# Changing a minibinder against sulfiredoxin

The target is sulfiredoxin from Saccharomycetales.

Target sequence: MSSIQTHNLQRITEIPLSQIRRPIMPVLDTQKIDAMVSTMNGIPMASKTCSLESAQSMDGKLPPIDVMVVRHNDENYYFAFGGCHRFQAYDRQAKDKDDSNYLVRCKLIPATERQLKMYVGGSIDNMFN

Starting binder sequence: NLEELKKFQPFSPKGVKELTRFLIKYVEENPDADNDVIVLELLKYARKNGLTEEDIRKVLPFV

Here is the predicted structure of the unmutated complex.
């Protein structure tokens, strides 16, 4: 019985893409390097190793992204630090369908503001607006 | 992708090189680790060692 204390908080659910905050966005300049490698028909950088075929075949079936849920002033806020490749696929789908509220498969992980601050590496005061 | 990351590292700024070295070592030692876990370990290492936000943002795409 003691092993189930987090089961209710680890369920997979769907959250609109527009509600998921991504505090640390990858630098686009490294994508130039990836494009060069991709042009050689090598394995693109990890996002491009989820390759064109993989990203397309994963549409609607992507593995859930770990999303931290932080409660602040009686509201839930959603934060993702991983899933760069999956978010590229979701961003593309949202754009193609003209729907910024395209649903993202998430594994919700409860987190405190202190834990969020640890990963952000700084002040989180402006992340609950 | 680990192989592309190894090609990238020699041309990277100092902080990026350090974080990349950590990432390569972690993936080699933990081949079954989920990418989301790898990202969190990367962030913890970077914050602990005083690496910059820019260093993190440059390495994240390789995960």
């Amino acid at each position: 019985m003691s092993s189930i204390q987090t089961h209710n908080l680890q369920r997979i659910t769907e959250i609109p893409l527009s509600q998921i905050r991504r505090p640390i966005m990858p630098v686009l300049d490294t994508q130039k390097i990836d494009a060069m490698v991709s042009t050689m028909n090598g394995i693109p950088m990890a996002s491009k190793t989820c390759s064109l075929e993989s990203a397309q075949s994963m549409d609607g079936k992507l593995p859930p992204i770990d999303v931290m849920v932080v409660r602040h002033n009686d509201e839930n806020y959603y934060f993702a630090f991983g899933g760069c490749h999956r978010f590229q696929a979701y961003d593309r789908q949202a754009k193609d369908k003209d729907d910024s509220n395209y649903l993202v498969r998430c594994k919700l992980i409860p987190a405190t503001e202190r834990q969020l601050k640890m990963y952000v590496g700084g002040s989180i005061d402006n992340m609950f607006n | 992708n680990l192989e592309e990351l190894k090609k990238f590292q020699p041309f990277s700024p100092k902080g990026v090189k350090e974080l990349t070295r950590f990432l390569i070592k972690y993936v080699e030692e933990n081949p079954d680790a989920d990418n989301d876990v790898i990202v969190l370990e990367l962030l913890k290492y970077a914050r602990k060692n005083g690496l910059t936000e820019e260093d993190i943002r440059k390495v994240l795409p390789f995960v």

Every structure and binding outcome here comes from computation rather than experiment.

## Round 1: V39S

Binder V39, in helix 3, rests against target F81 and G82. With V39S, binding is probably indistinguishable from that of the running best, the starting design, which stays in place. The pose shifts and serine only grazes those residues, suggesting that the valine's packing contributes little.

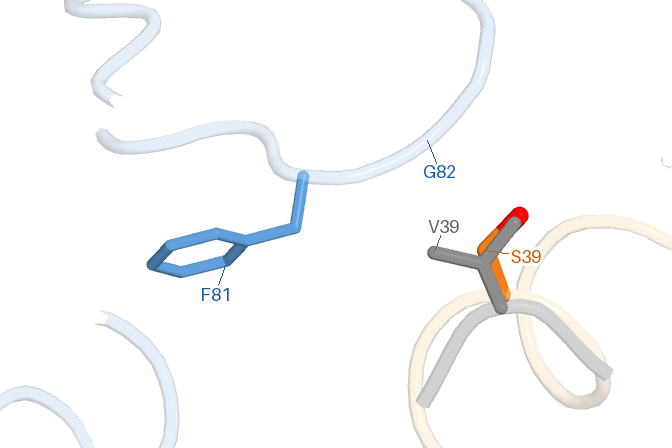
V39S beside target F81 and G82, with the old side chain gray, the new one orange and target residues blue. These views use one predicted model apiece and draw its polar contacts as dashes; some don't hold up in repeat predictions, and the text doesn't count them.

## Round 2: L43M + V63I

Binder L43, in helix 3, packs against target I24, F81 and Y119, while V63 makes no lasting contact. Set against the running best, L43M + V63I is predicted to bind far less well. No reliable pose emerges. Flexible methionine may fit this hydrophobic patch poorly, though its effect cannot be separated from that of V63I.

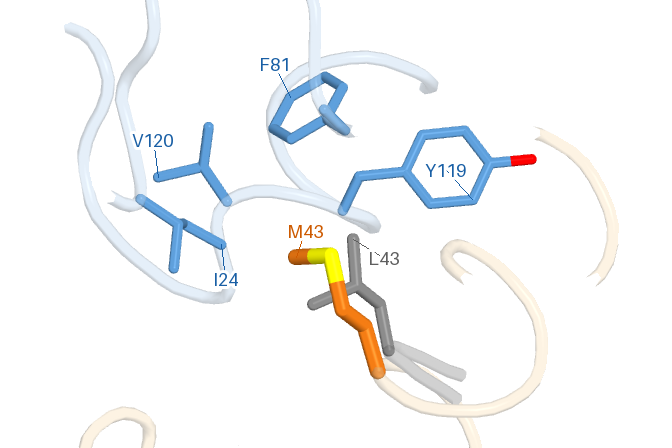
L43M overlaid on the earlier pose, near target I24, F81, Y119 and V120.

## Round 3: R47G + P61M

Binder R47, in helix 3, hydrogen-bonds to the backbone of target Y119 and V120 and lies against G121. Binder P61, in helix 4, touches target P26. Introducing R47G + P61M sharply lowers predicted affinity and leaves the pose uncertain. Glycine cannot supply arginine's hydrogen bonds, and methionine lacks proline's compact ring, so either change could be responsible.

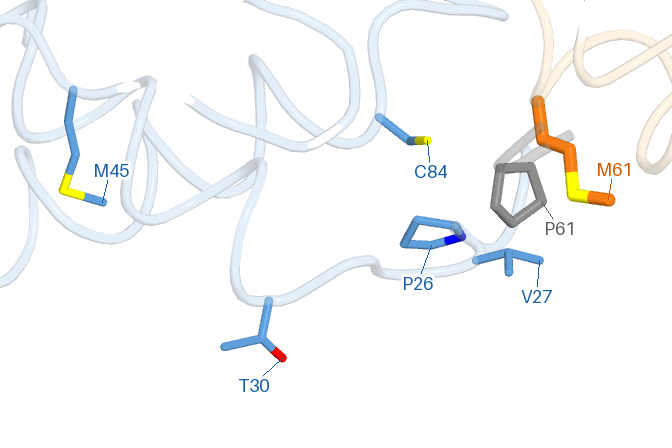
P61M near target P26, V27, T30, M45 and C84.

## Round 4: P61A + F62Y

Binder P61 meets target P26, and its neighbor F62 meets target M45. The complex bearing P61A + F62Y is likely looser than with the running best. It has no dependable pose to inspect. Losing proline's rigidity could matter, as could adding a hydroxyl beside a nonpolar surface.

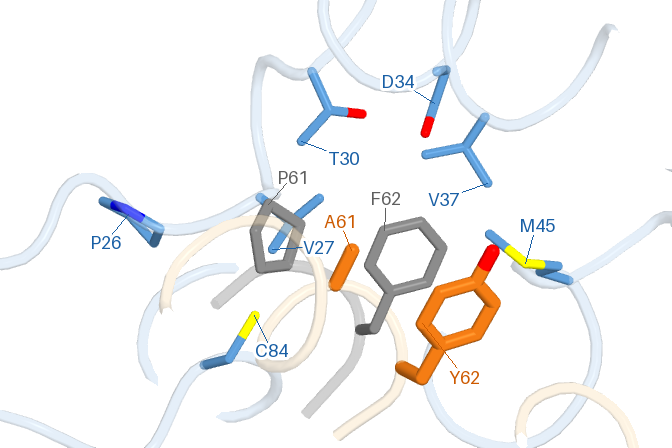
P61A + F62Y near target P26, V27, V37 and M45.

## Round 5: L43I

This change alone alters the binder leucine that lies against target I24, F81 and Y119. L43I is probably much tighter than the running best, and takes its place.

Isoleucine touches the same residues, so the contacts do not explain the gain. It is as large and hydrophobic as leucine but branches closer to the backbone, a shape that may fit the patch more snugly.

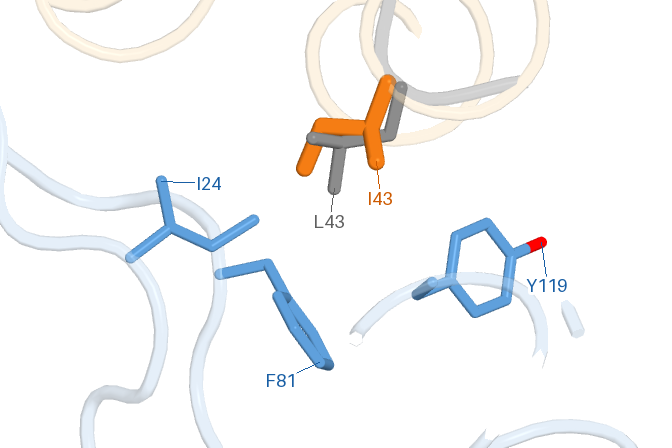
L43I beside target I24, F81 and Y119.

## Round 6: D36L + E53I

Binder D36, in helix 3, forms a salt bridge with target R86. It also packs against target D66 and hydrogen-bonds to its backbone, despite their like charges. Binder E53, in helix 4, touches target I24. Compared with the running best, D36L + E53I shows far inferior predicted binding.

In a shifted pose, L36 keeps a backbone hydrogen bond to target D66 and reaches I109, while I53 still touches target I24. Binder D34 gains a salt bridge to target K107, but binder V39 leaves target G82 and binder K44 leaves target M118. Leucine cannot pair with R86, and that loss plausibly outweighs relief from the repulsion with D66.

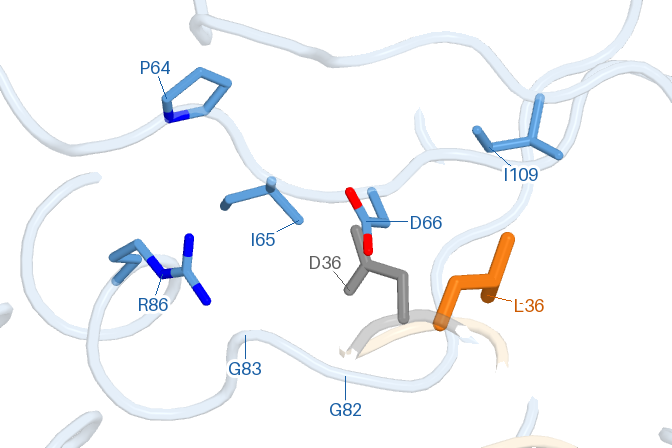
D36L among target D66, G83, R86 and I109.

## Round 7: N1D + E4N + K7E + R57K

Binder N1, E4 and K7 have no stable target contacts. Binder R57, in helix 4, lies along target M25, P26 and V27, hydrogen-bonding to the M25 backbone and, through its own backbone, to V27. Introducing N1D + E4N + K7E + R57K greatly reduces predicted affinity, and no convincing pose is found. Lysine keeps the charge but lacks arginine's flat group of hydrogen-bond donors. That makes R57K the natural suspect, although the other changes could disturb the binder's fold.

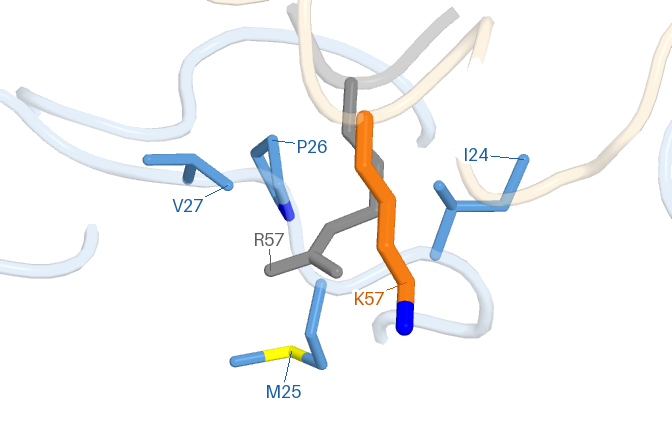
R57K beside target I24, M25, P26 and V27.

## Round 8: L40E + I43M

In binder helix 3, L40 packs against target M68, F81 and Y119, and I43 against target I24, F81 and Y119. The complex bearing L40E + I43M is likely far looser than with the running best. Its arrangement is unresolved. Burying a charge among hydrophobic side chains is usually costly, and methionine at 43 again accompanies a large drop, though neither change is tested alone.

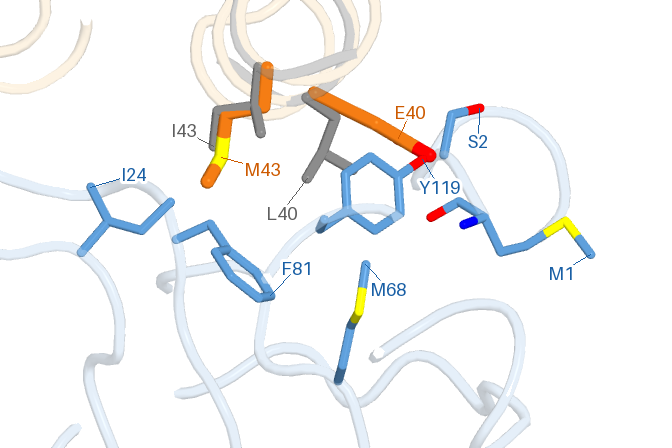
L40E + I43M overlaid on the earlier pose, near target I24, M68, F81 and Y119.

## Round 9: D36L + E53Q

Binder D36 pairs with target R86, and binder E53 touches target I24. D36L + E53Q is probably much looser than the running best.

The pose moves, L36 packs against target D66, M68 and I109, and Q53 only brushes target I24. Binder R47 gains a hydrogen bond to the target M118 backbone, but binder I43 loses target Y119. Since D36L fares badly with two different residues at 53, the missing salt bridge is a likely common cause, although both variants also remove the charge of E53.

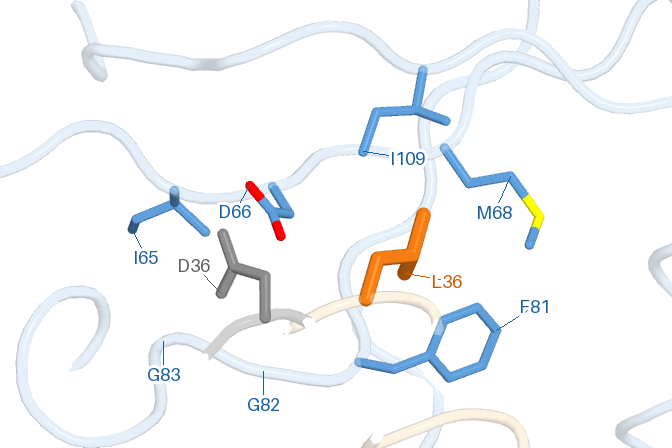
D36L among target D66, M68, F81 and I109.

## Round 10: E4A + D36E + R57E + F62Y

Binder D36 engages target D66 and R86, and binder R57 holds the target loop from M25 to V27. Neither E4 nor, in the running best, F62 makes a lasting contact. Predicted binding of E4A + D36E + R57E + F62Y is far inferior to that of the running best, with no trustworthy pose. Glutamate at 57 cannot donate side-chain hydrogen bonds, and at 36 it may be too long for aspartate's site. Their separate effects are unknown.

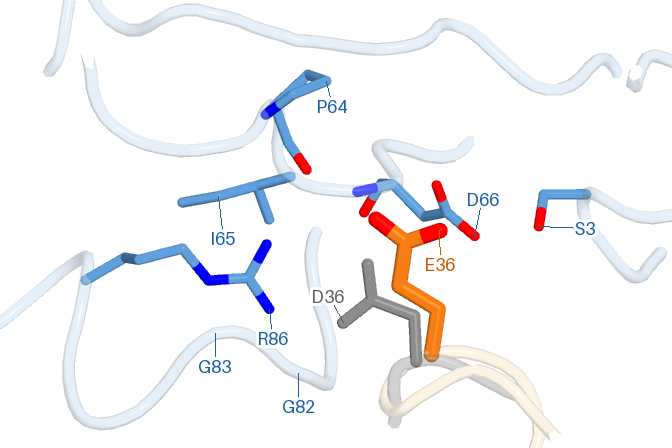
D36E overlaid on the earlier pose, near target D66, G83 and R86.

## Round 11: E4L + K7S + V39H + L40H

Binder V39 contacts target F81 and G82, and binder L40 contacts target M68, F81 and Y119. E4 and K7 have no steady partners. Introducing E4L + K7S + V39H + L40H cuts predicted affinity steeply and gives no reliable pose. Serine was tolerated at 39, so bulk may matter more than polarity there, while histidine at 40 may be too polar for its surroundings. Both explanations remain tentative.

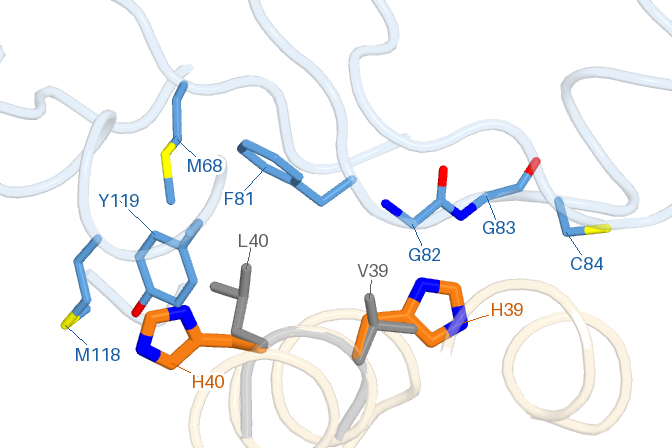
V39H + L40H overlaid on the earlier pose, near target M68, F81, G82 and Y119.

## Round 12: E4A + F62H

Neither binder E4, in helix 1, nor F62 consistently touches the target. The complex bearing E4A + F62H is likely no different in strength from the running best, which is retained. The new residues also make no lasting contact, which probably explains the tolerance in this pose.

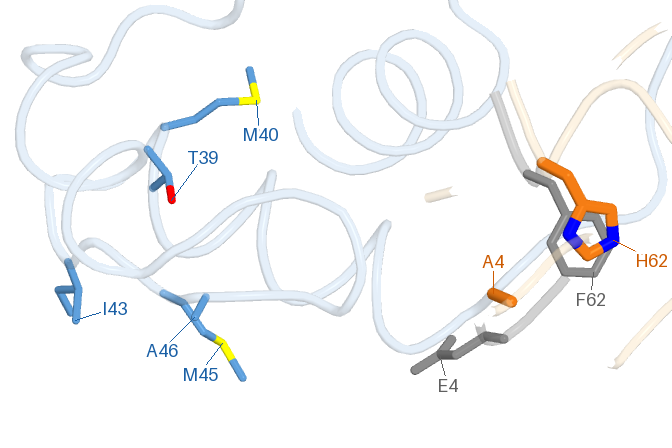
E4A + F62H with target T39, M40, I43, M45 and A46.

## Round 13: L5F + K58Y

Binder L5, in helix 1, has no steady target contact, while K58, in helix 4, touches target V27. L5F + K58Y is probably tighter than the running best, and both changes are carried forward.

Y58 keeps target V27 and adds K32 and M36 on a target helix. As the pose shifts, binder V16, T20 and V27 meet target M36, M40 and K48, respectively, while binder R57 leaves target P26. Binder F62 now packs against that same helix. Tyrosine's broad ring may encourage this wider interface, although F5, still without target contact, could help indirectly.

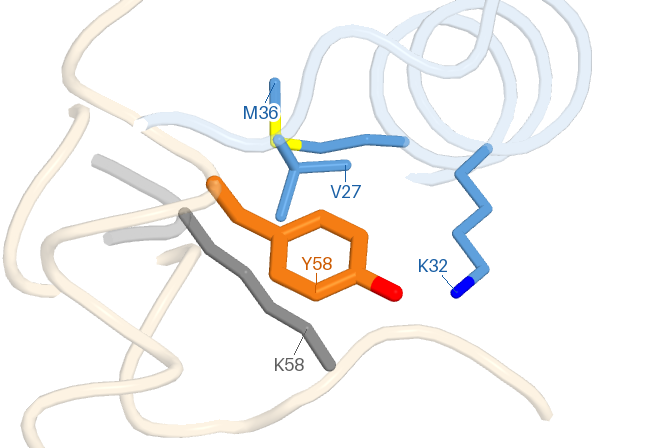
K58Y beside target V27, K32 and M36.

## Round 14: E4L + P61G

Binder P61 now packs against target P26 and I33 and makes a backbone hydrogen bond to H85, while E4 has no steady contact. Against the running best, E4L + P61G is computed to bind far less well.

L4 finds no partner, and G61 only skims target P26 and V27. The pose shifts, and the new contacts of binder V16, T20 and V27 disappear. Proline probably supplies both a packing surface and a rigid backbone, neither of which glycine offers, though E4L may also contribute.

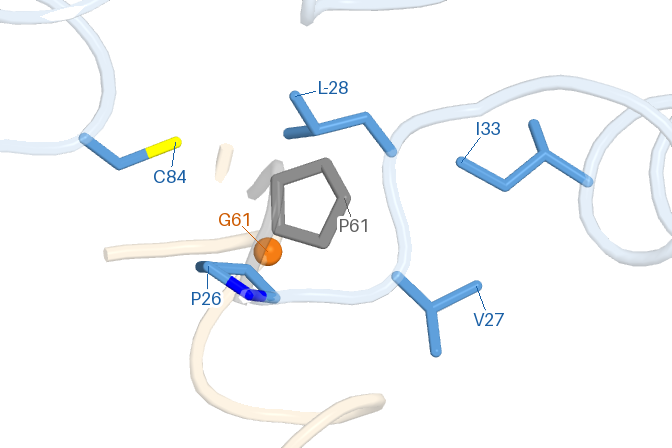
P61G near target P26, V27, I33 and C84.

## Round 15: D34N + F62W

Binder D34, in a loop, sits near the like-charged target D66. Binder F62 packs against target I33, M36, V37 and M45. Introducing D34N + F62W lowers predicted affinity relative to the running best.

N34 lightly touches target Q5 and D66, and W62 makes no lasting contact. Binder V27 and I38 lose target K48, and binder P61 loses its bond to target H85. Removing a repulsive charge should do little harm, so the likelier cause is that tryptophan is too large for phenylalanine's site.

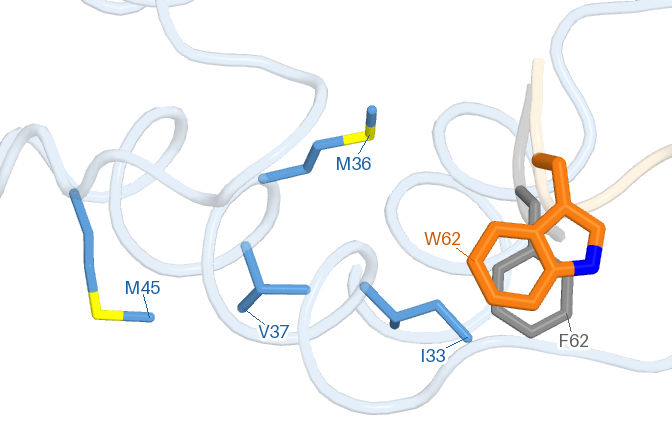
F62W near target I33, M36, V37 and M45.

## Round 16: Y58K + F62Y

Binder Y58 lies against target V27, K32 and M36, and binder F62 against target I33, M36, V37 and M45. The complex bearing Y58K + F62Y is likely far looser than with the running best.

K58 retains only target V27, Y62 has no stable partner, and the shifted pose loses the contacts of binder V16, T20 and V27. F5 is still present, so it does not secure the wider interface by itself. The two original aromatic rings may work together, but their contributions are not separated.

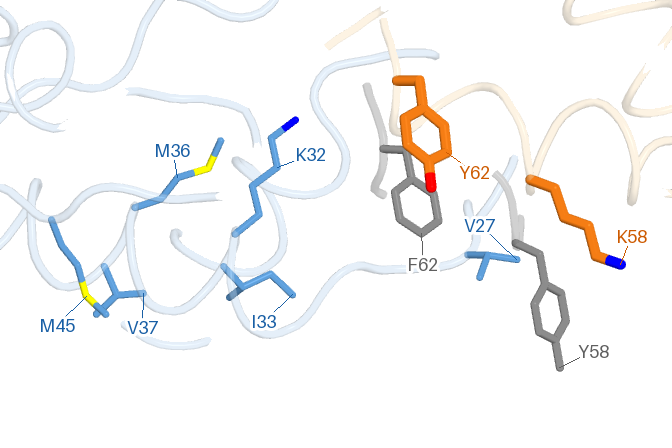
Y58K + F62Y near target V27, K32, I33, M36, V37 and M45.

## Round 17: F8Y + D34N + V39A + L42V

Binder F8 and L42 have no steady target contacts. Binder D34 lies near target D66, and binder V39 packs against target F81 and G82. F8Y + D34N + V39A + L42V is probably tighter than the running best, and all four changes are kept.

Y8 and V42 make no lasting contact, and N34 and A39 only graze the old partners. Binder D36 gains packing against target I65, while binder V16 loses target M36 and binder I38 loses target K48. Less repulsion at 34 and less bulk at 39 may let helix 3 settle more closely, but no single change can be credited.

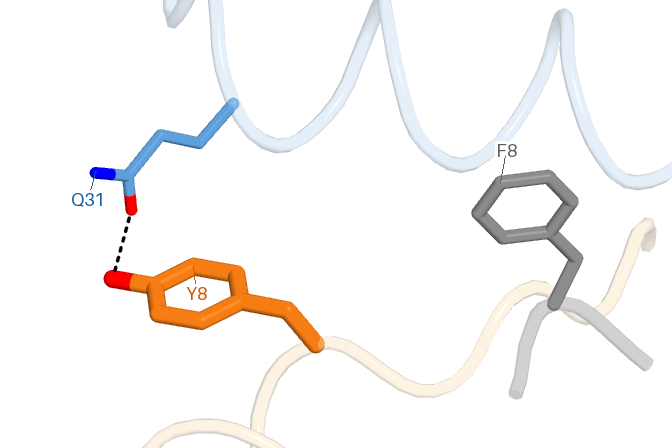
F8Y near target Q31, with the old binder overlaid on the new pose.

## The resulting design

The best design overall carries L5F + F8Y + D34N + V39A + L42V + L43I + K58Y. It is predicted to bind far more tightly than the starting design, through a confidently modelled interface.

Final binder sequence: NLEEFKKYQPFSPKGVKELTRFLIKYVEENPDANNDVIALEVIKYARKNGLTEEDIRYVLPFV

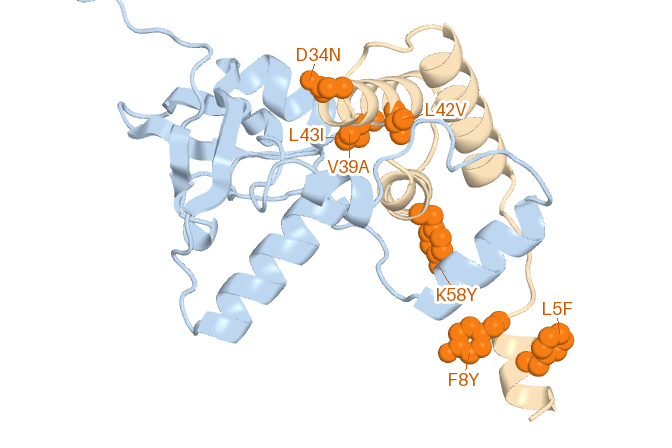
The whole final complex, with the target pale blue, the binder pale orange and side chains that differ from the start as orange spheres.

## What this target wants

The predictions favor hydrophobic side chains from binder helix 3 against target I24, M68, F81 and Y119. Isoleucine at 43 is the only gain traced to a single change, and leucine suits 40. Small residues are tolerated at 39.

Around this patch they favor polar anchors: binder D36 paired with target R86, binder R47 bonded to the backbone of target Y119 and V120, and binder R57 along target M25 to V27. Neutral asparagine is acceptable at 34, near target D66.

In binder helix 4 they favor proline at 61 against target P26, with tyrosine at 58 and phenylalanine at 62 against the target helix bearing K32, I33, M36 and V37. Binder T20 and I24 extend the interface to target M40, I43 and M45.

The predictions argue against methionine at 43, charged or polar residues at 40, histidine at 39, replacing D36, R47, R57 or P61, and enlarging F62 once it packs against the target. These warnings come from combined changes, so each is less certain than the preference for isoleucine at 43.